# Reading a nanobody interface, edit by edit

The target is a beta-lactamase hydrolase-like protein phosphatase-like domain-containing protein from Pseudomonadota.

Target sequence: MTALLELTDTLSMAGQIQPADVAQLAAAGYETIICNRPDDEEPHQPSMDSIEEACAEAGVTFVRYPVTALTFPGDDLAAMDDAMNSGKKTLAYCRSGARSTNLWVATLAGEERQAAAVRAQQLGIPLSFVMQLG

Starting nanobody, numbered sequentially along its chain: ELQLVESGGGLVQAGGSLTVSCAASGDISGVGEMGWSRQAPGKERELVAEIWSDGKANYADTVKGRFTISRDNAKNTLYLQMNSLKPEDTAMYYCAAVEYHGIDYVLHWGQGTQVTVSG

Predicted starting complex, target first:
């Protein structure tokens, strides 16, 4: 099982998960899994299709929102806000968790963004993706 | 630090073709994704094309079928072949490379090369 980084009471981040991890995540109460990683970034990377199939089998909603450093923060950040900040127990993953964490920070504004940035720092996640927006 | 230098920009007639190149100062075989973005006057920078180390490519809808990205790791060079050029393709074209360092990355940009499509 990939290690999870808790960002909020309902949102966690991880590096790349495996199809076999989904059943355990479902048993832990996760309702949504978000993929922020494009397919084929590395050899032997599980496809989004394989993770989505495992989600369907476990009754977990799967959300596709792949981004790269070149495309960050994607073209529909409002959709990420809705998915990440819904209050449902949610896991977002990419290669290391860094893109997913940065997307979360990017969905927020004002005091909430400041608090999210502090949380990312506490977890040792660099905000390099968010910083490139500025 | 990895340096990127674009070349091959210029003035071209609508319907014409142009190849822009990006020379890297170091070995790109281990670099993650590379790509081309463009910025027209008064507009935000937009991704044109990207290519992974294994040669898989992705294109913006506005250039799909007309542009081809390629990556020559032996020459440390990235290419963008632009065919059927339109006046709306006029922009400064920037090369980019993503270099991963553990859970972080460094995004390298070149200085850009101007492509102007007349007609």
């Amino acid at each position: 099982m990939t290690a999870l980084l808790e960002l909020t009471d309902t949102l966690s981040m991880a590096g790349q998960i495996q199809p076999a991890d989904v059943a355990q995540l479902a048993a832990a109460g996760y309702e949504t899994i978000i993929c922020n990683r494009p397919d084929d970034e590395e050899p032997h990377q599980p496809s989004m299709d394989s993770i989505e199939e495992a989600c369907a089998e476990a009754g977990v909603t799967f959300v596709r929102y792949p981004v790269t450093a070149l495309t960050f923060p994607g073209d529909d950040l409002a959709a990420m806000d809705d998915a990440m900040n819904s209050g449902k127990k949610t896991l977002a993953y990419c290669r290391s968790g860094a893109r997913s964490t940065n997307l979360w920070v990017a969905t927020l504004a004002g005091e909430e963004r400041q608090a999210a940035a502090v949380r990312a720092q506490q977890l040792g996640i660099p905000l390099s993706f968010v910083m490139q927006l500025g | 630090e990895l340096q990127l230098v674009e070349s091959g920009g210029g003035l071209v007639q609508a319907g014409g073709s142009l190849t822009v190149s990006c020379a890297a100062s170091g070995d790109i075989s281990g670099v993650g994704e590379m790509g081309w973005s463009r910025q027209a006057p008064g507009k935000e920078r937009e991704l044109v094309a990207e290519i992974w180390s294994d040669g898989k490519a992705n294109y913006a809808d506005t250039v799909k079928g007309r542009f081809t990205i390629s990556r020559d790791n032996a020459k440390n060079t990235l290419y963008l072949q632009m065919n059927s050029l339109k006046p709306e393709d006029t922009a400064m074209y920037y090369c980019a490379a993503v270099e991963y360092h553990g859970i972080d990355y460094v995004l390298h940009w070149g200085q850009g090369t101007q492509v102007t499509v007349s007609g």

Every verdict on binding comes from a prediction of the interface, so structures and outcomes alike are computed rather than measured.

## The three CDR loops

Does W52F improve on the starting design? No, predicted binding is on a par, and the start remains the incumbent. In CDR2, Trp52 rests against target Pro38 and Glu41. Phenylalanine keeps both contacts and adds target Thr68, suggesting that a smaller ring can do the job.

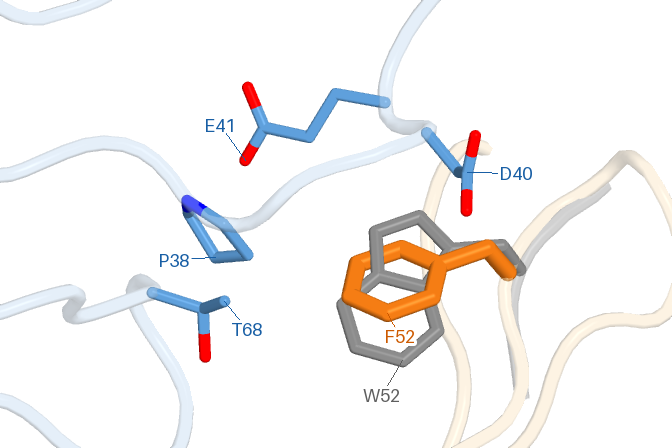
W52F beside target Pro38, Asp40, Glu41 and Thr68, with the old side chain gray, the new one orange and target residues blue. In every panel, a dashed line is a polar contact in that particular model; only those that persist from model to model count as bonds in the text.

Does a variant with G35R, W52K and G102E bind more tightly? No, predicted binding is far weaker. In the incumbent, Gly35 grazes target Leu70, and the Gly102 backbone hydrogen-bonds to target Arg95. Long, charged side chains may fit poorly in place of two glycines and a ring, but the variant cannot be placed reliably and no single edit can be blamed.

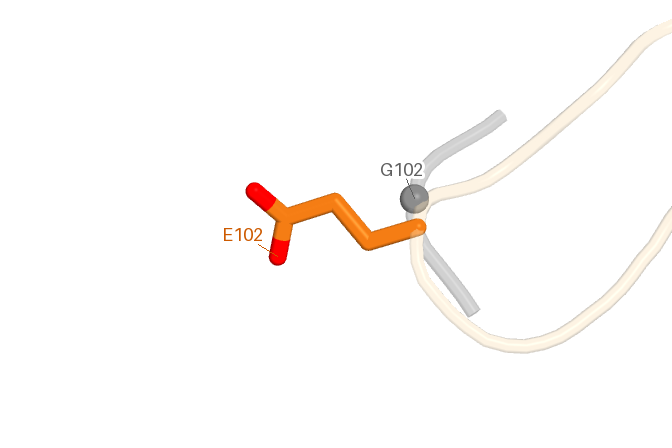
G102E, with no target residue near enough to be drawn.

Should E33W, K56F and L107N together bind worse than the incumbent? Yes, far worse, by prediction. Binder Glu33 lies against target Thr68 and Leu70, Lys56 forms a salt bridge with target Asp40, and Leu107 only skims the surface. Added bulk or the lost charge pair could matter, though the new pose is too uncertain to tell.

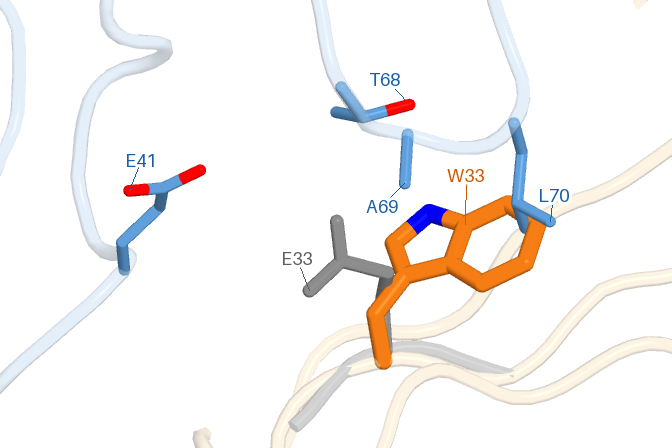
E33W laid onto the incumbent's pose, near target Glu41, Thr68, Ala69 and Leu70.

Does binding survive Y105G intact? No, it is predicted to weaken. In CDR3, Tyr105 packs against target Ala69, Ser128 and Phe129 and hydrogen-bonds to target Gln132. The variant has no dependable pose, but glycine offers neither ring nor hydroxyl, which probably explains the loss.

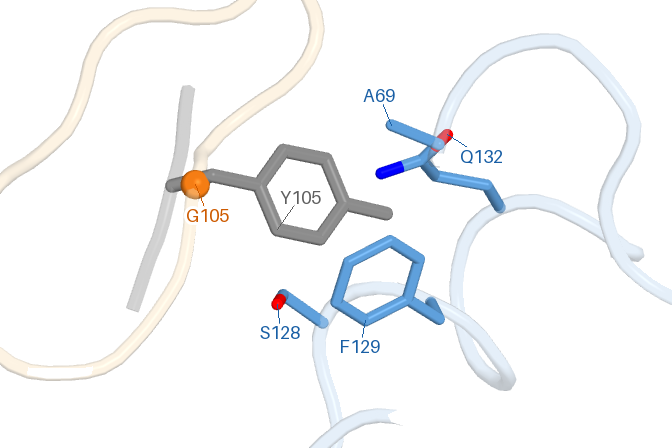
Y105G beside target Ala69, Ser128, Phe129 and Gln132.

## Around the target's acidic loop

Is D54T likely to hurt the interaction? No, it is predicted to help. Binder Asp54 hardly reaches target Asp40, whereas threonine packs against that residue and hydrogen-bonds to its backbone. Trp52 also picks up target Thr68. The target is acidic from Asp39 through Glu42, so a neutral hydrogen-bond donor plausibly suits it better than another carboxylate. This variant becomes the incumbent.

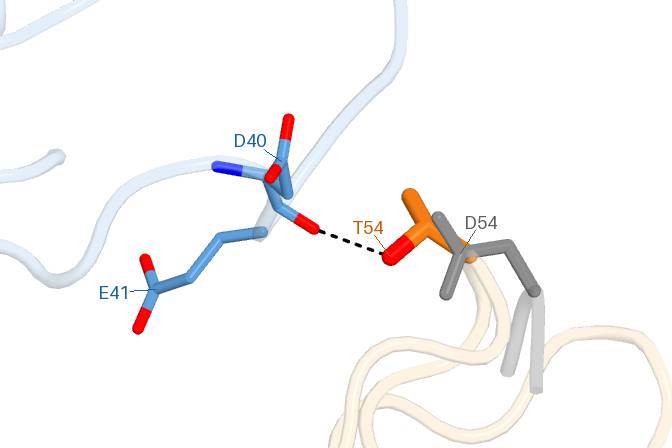
D54T beside target Asp40 and Glu41.

Does the step combining E50D, Y100R and D104S improve binding? No, computed binding is level with the incumbent, which stays. The shorter Asp50 loses the hydrogen bond to target Thr68. Arg100 gains a salt bridge with target Glu42 but sits near the target's positive Arg95. Ser104 preserves the contacts with target Pro126 and Ser128. Gains and losses may cancel.

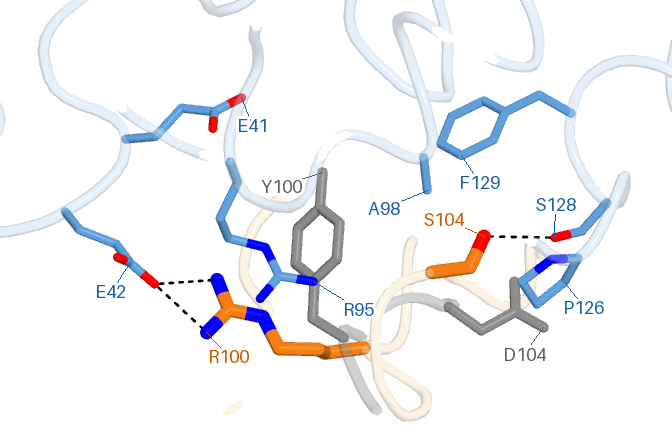
D104S and Y100R among target Glu42, Arg95, Pro126 and Ser128.

Do E33L, K56H and Y100E make the nanobody bind more tightly? Yes, far more tightly in the prediction, and all three are carried forward. Leu33 keeps the packing against target Thr68 and Leu70, giving up a hydrogen bond to the target's Ala69 backbone but removing a negative charge near target Glu41. Binder Leu47 and Ala96 gain contacts with target Thr71 and Leu70, respectively.

Less repulsion and better nonpolar packing are a plausible explanation, but no edit is tested alone. The other local changes do not explain the gain: His56 still touches target Asp40 without the salt bridge, and Glu100 gives up tyrosine's packing on target Arg95 while bringing a like charge near target Glu42.

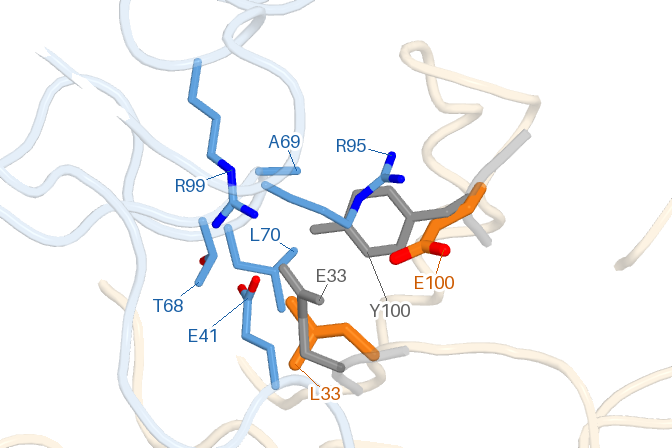
E33L and Y100E among target Glu41, Thr68, Leu70 and Arg95.

## CDR3 and the patch around target Leu70

Should a variant with A96V, G102R and Y105R bind worse? Yes, it is expected to bind far worse, and the incumbent stands. These edits enlarge the small residues facing target Leu70 and Arg95 and remove the tyrosine ring beside target Phe129. Crowding or repulsion from target Arg95 is possible, but without a trustworthy pose both remain guesses.

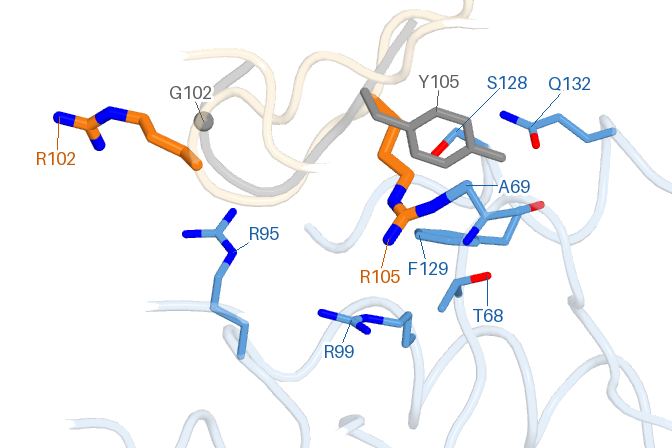
Y105R and G102R near target Ala69, Arg95, Phe129 and Gln132.

Does binding come through E50H, W52K and V98F intact? No, it weakens greatly in the prediction. In the incumbent, Glu50 hydrogen-bonds to target Thr68, Trp52 covers target Pro38, and Val98 fits against target Ala69 and Leu70. No reliable pose emerges. Both variants containing Lys52 fare badly, although each carries other edits that could be responsible.

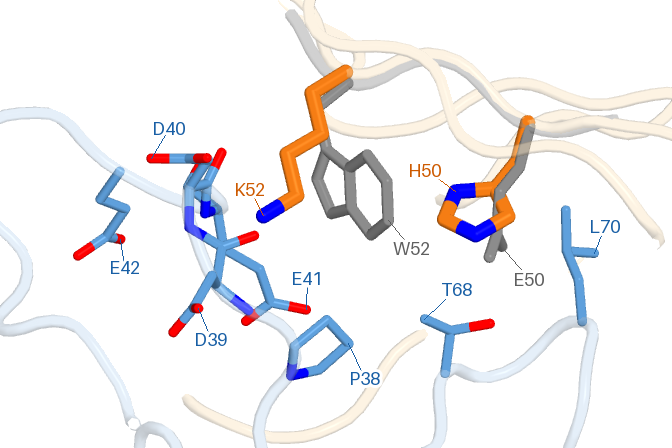
W52K and E50H laid onto the incumbent's pose, near target Pro38, Glu41, Thr68 and Leu70.

## CDR2 and its neighbors

Is W52F likely to hurt the present incumbent? No, the prediction says it should help, and the edit is kept. Phe52 loses tryptophan's hydrogen bond to target Glu41 but still packs against target Pro38, Glu41 and Thr68. Nearby, Thr54 gains contact with target Pro43, and His56 hydrogen-bonds to target Asp40. The smaller ring may let these neighbors settle. Neither was present in the first step, which could be why the same edit was neutral there.

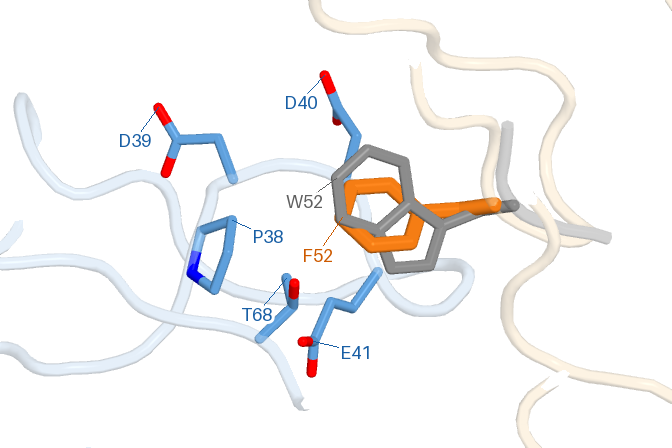
W52F beside target Pro38, Asp40, Glu41 and Thr68.

Does T54Y improve binding? No, predicted binding declines sharply. Tyrosine still lies against target Glu42 and Pro43, but the hydrogen bond to the target's Asp40 backbone disappears, as does the one from binder His56. Its hydroxyl is presumably too far out to stand in for threonine's.

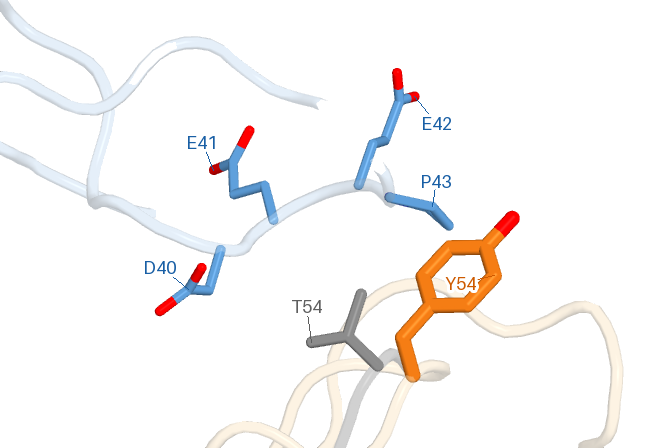
T54Y beside target Asp40, Glu41, Glu42 and Pro43.

Does the T54V variant bind more tightly than the incumbent? No, modelled binding is weaker, so Thr54 stays. Valine has nearly threonine's shape, with a methyl in place of the hydroxyl. It keeps the packing against target Glu42 and Pro43 yet loses the same hydrogen bonds as tyrosine, which points to the value of that hydroxyl.

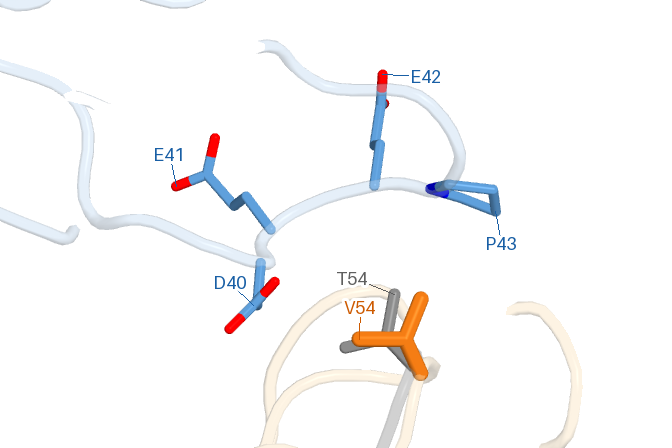
T54V beside target Asp40, Glu41, Glu42 and Pro43.

Should L33Y, E50W and F52Y together bind worse? Yes, the prediction is far worse. Tyr33 gains hydrogen bonds to target Glu41 and Arg99 but leaves target Leu70. Trp50 trades the hydrogen bond to target Thr68 for contact with target Thr71, and Tyr52 retains only target Pro38. Binder Leu47, Thr54 and Ala96 also lose contacts, suggesting that the combined bulk disturbs the fit.

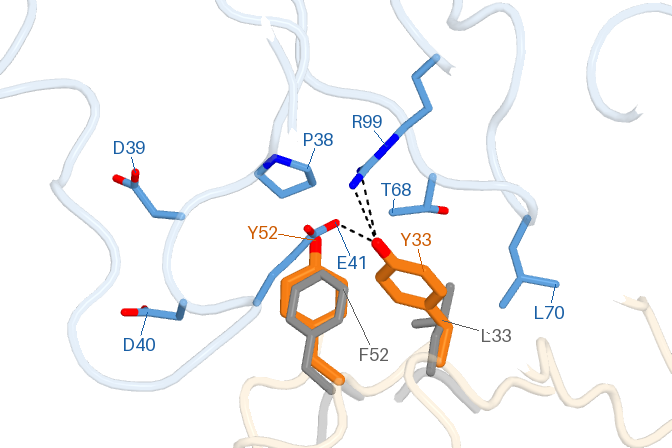
F52Y and L33Y among target Pro38, Glu41, Thr68, Leu70 and Arg99.

## From the target's helix across to CDR2

Does binding survive Y105L intact? No, it is computed to weaken. Leucine still meets target Ser128 and Phe129, but loses the contact with target Ala69 and the hydrogen bonds to the target's Gln132 and Ser128 backbone. Nonpolar bulk alone seems insufficient here.

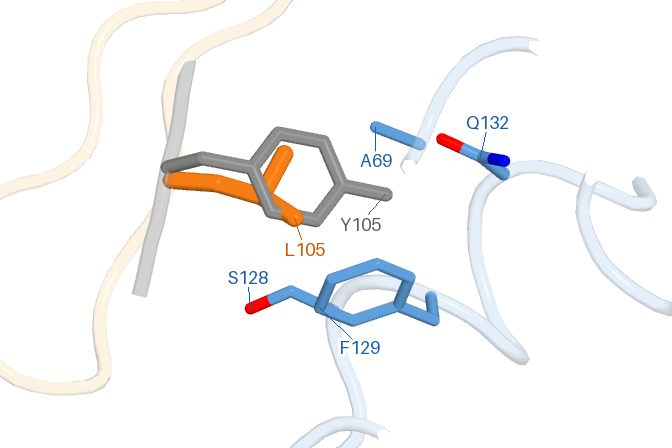
Y105L beside target Ala69, Ser128, Phe129 and Gln132.

Are F52N, V98I and Y105I likely to hurt the interaction? Yes, they are predicted to hurt it badly. Asn52 exchanges the ring's packing for a hydrogen bond to the target's Asp40 backbone. Ile98 keeps valine's contacts, while Ile105 holds only target Phe129. Losing both aromatic rings is a likely cause, though this step cannot divide the blame.

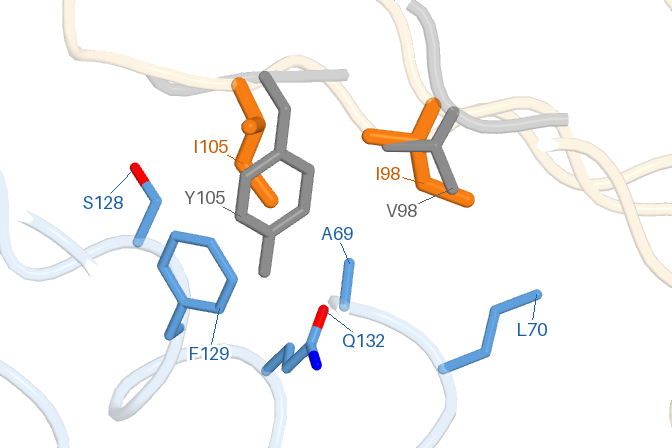
Y105I and V98I near target Ala69, Leu70, Ser128, Phe129 and Gln132.

Does S53R improve binding? No, predicted binding is about the same, and the incumbent stays. Ser53 only brushes target Glu41, and arginine finds no lasting partner. A positive charge near an acidic loop apparently offers little unless it engages that loop.

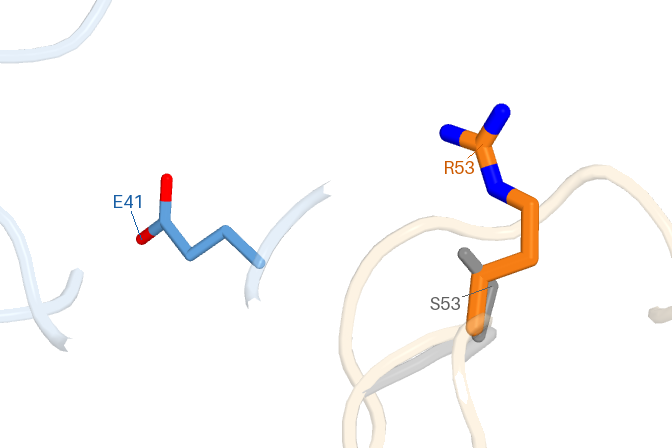
S53R beside target Glu41.

## The whole interface

The best design carries E33L, W52F, D54T, K56H and Y100E. Its interface is modelled with confidence, and it is predicted to bind far better than the start.

Its sequence: ELQLVESGGGLVQAGGSLTVSCAASGDISGVGLMGWSRQAPGKERELVAEIFSTGHANYADTVKGRFTISRDNAKNTLYLQMNSLKPEDTAMYYCAAVEEHGIDYVLHWGQGTQVTVSG

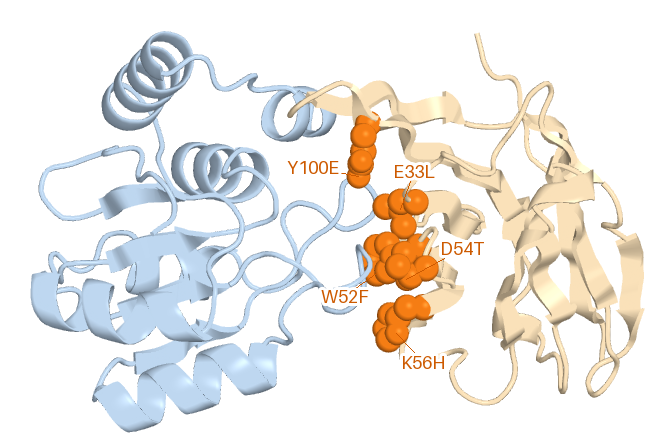
The final complex, with the target pale blue, the binder pale orange and side chains that differ from the start as orange spheres.

What does this target want from a binder? At its acidic loop, the predictions favor an aromatic ring at binder position 52, a short hydrogen-bond donor at 54, and hydrogen bonds to target Asp40. Phenylalanine is the preferred ring once Thr54 and His56 are present. Around target Leu70, the favored design uses modest nonpolar side chains, binder Leu33, Leu47, Ala96 and Val98, while Glu50 hydrogen-bonds to target Thr68.

In CDR3, the predictions favor Tyr105, which both packs against and hydrogen-bonds to the target's helix. Binder Ile103 and Asp104 rest on target Pro126. Target Arg95 meets the binder's Gly102 backbone and, in the final model, forms a salt bridge with binder Glu100, whose separate contribution is untested.

The predictions argue against replacing Thr54 with valine or tyrosine, stripping the ring from position 105, and combining bulky or charged replacements at closely packed positions.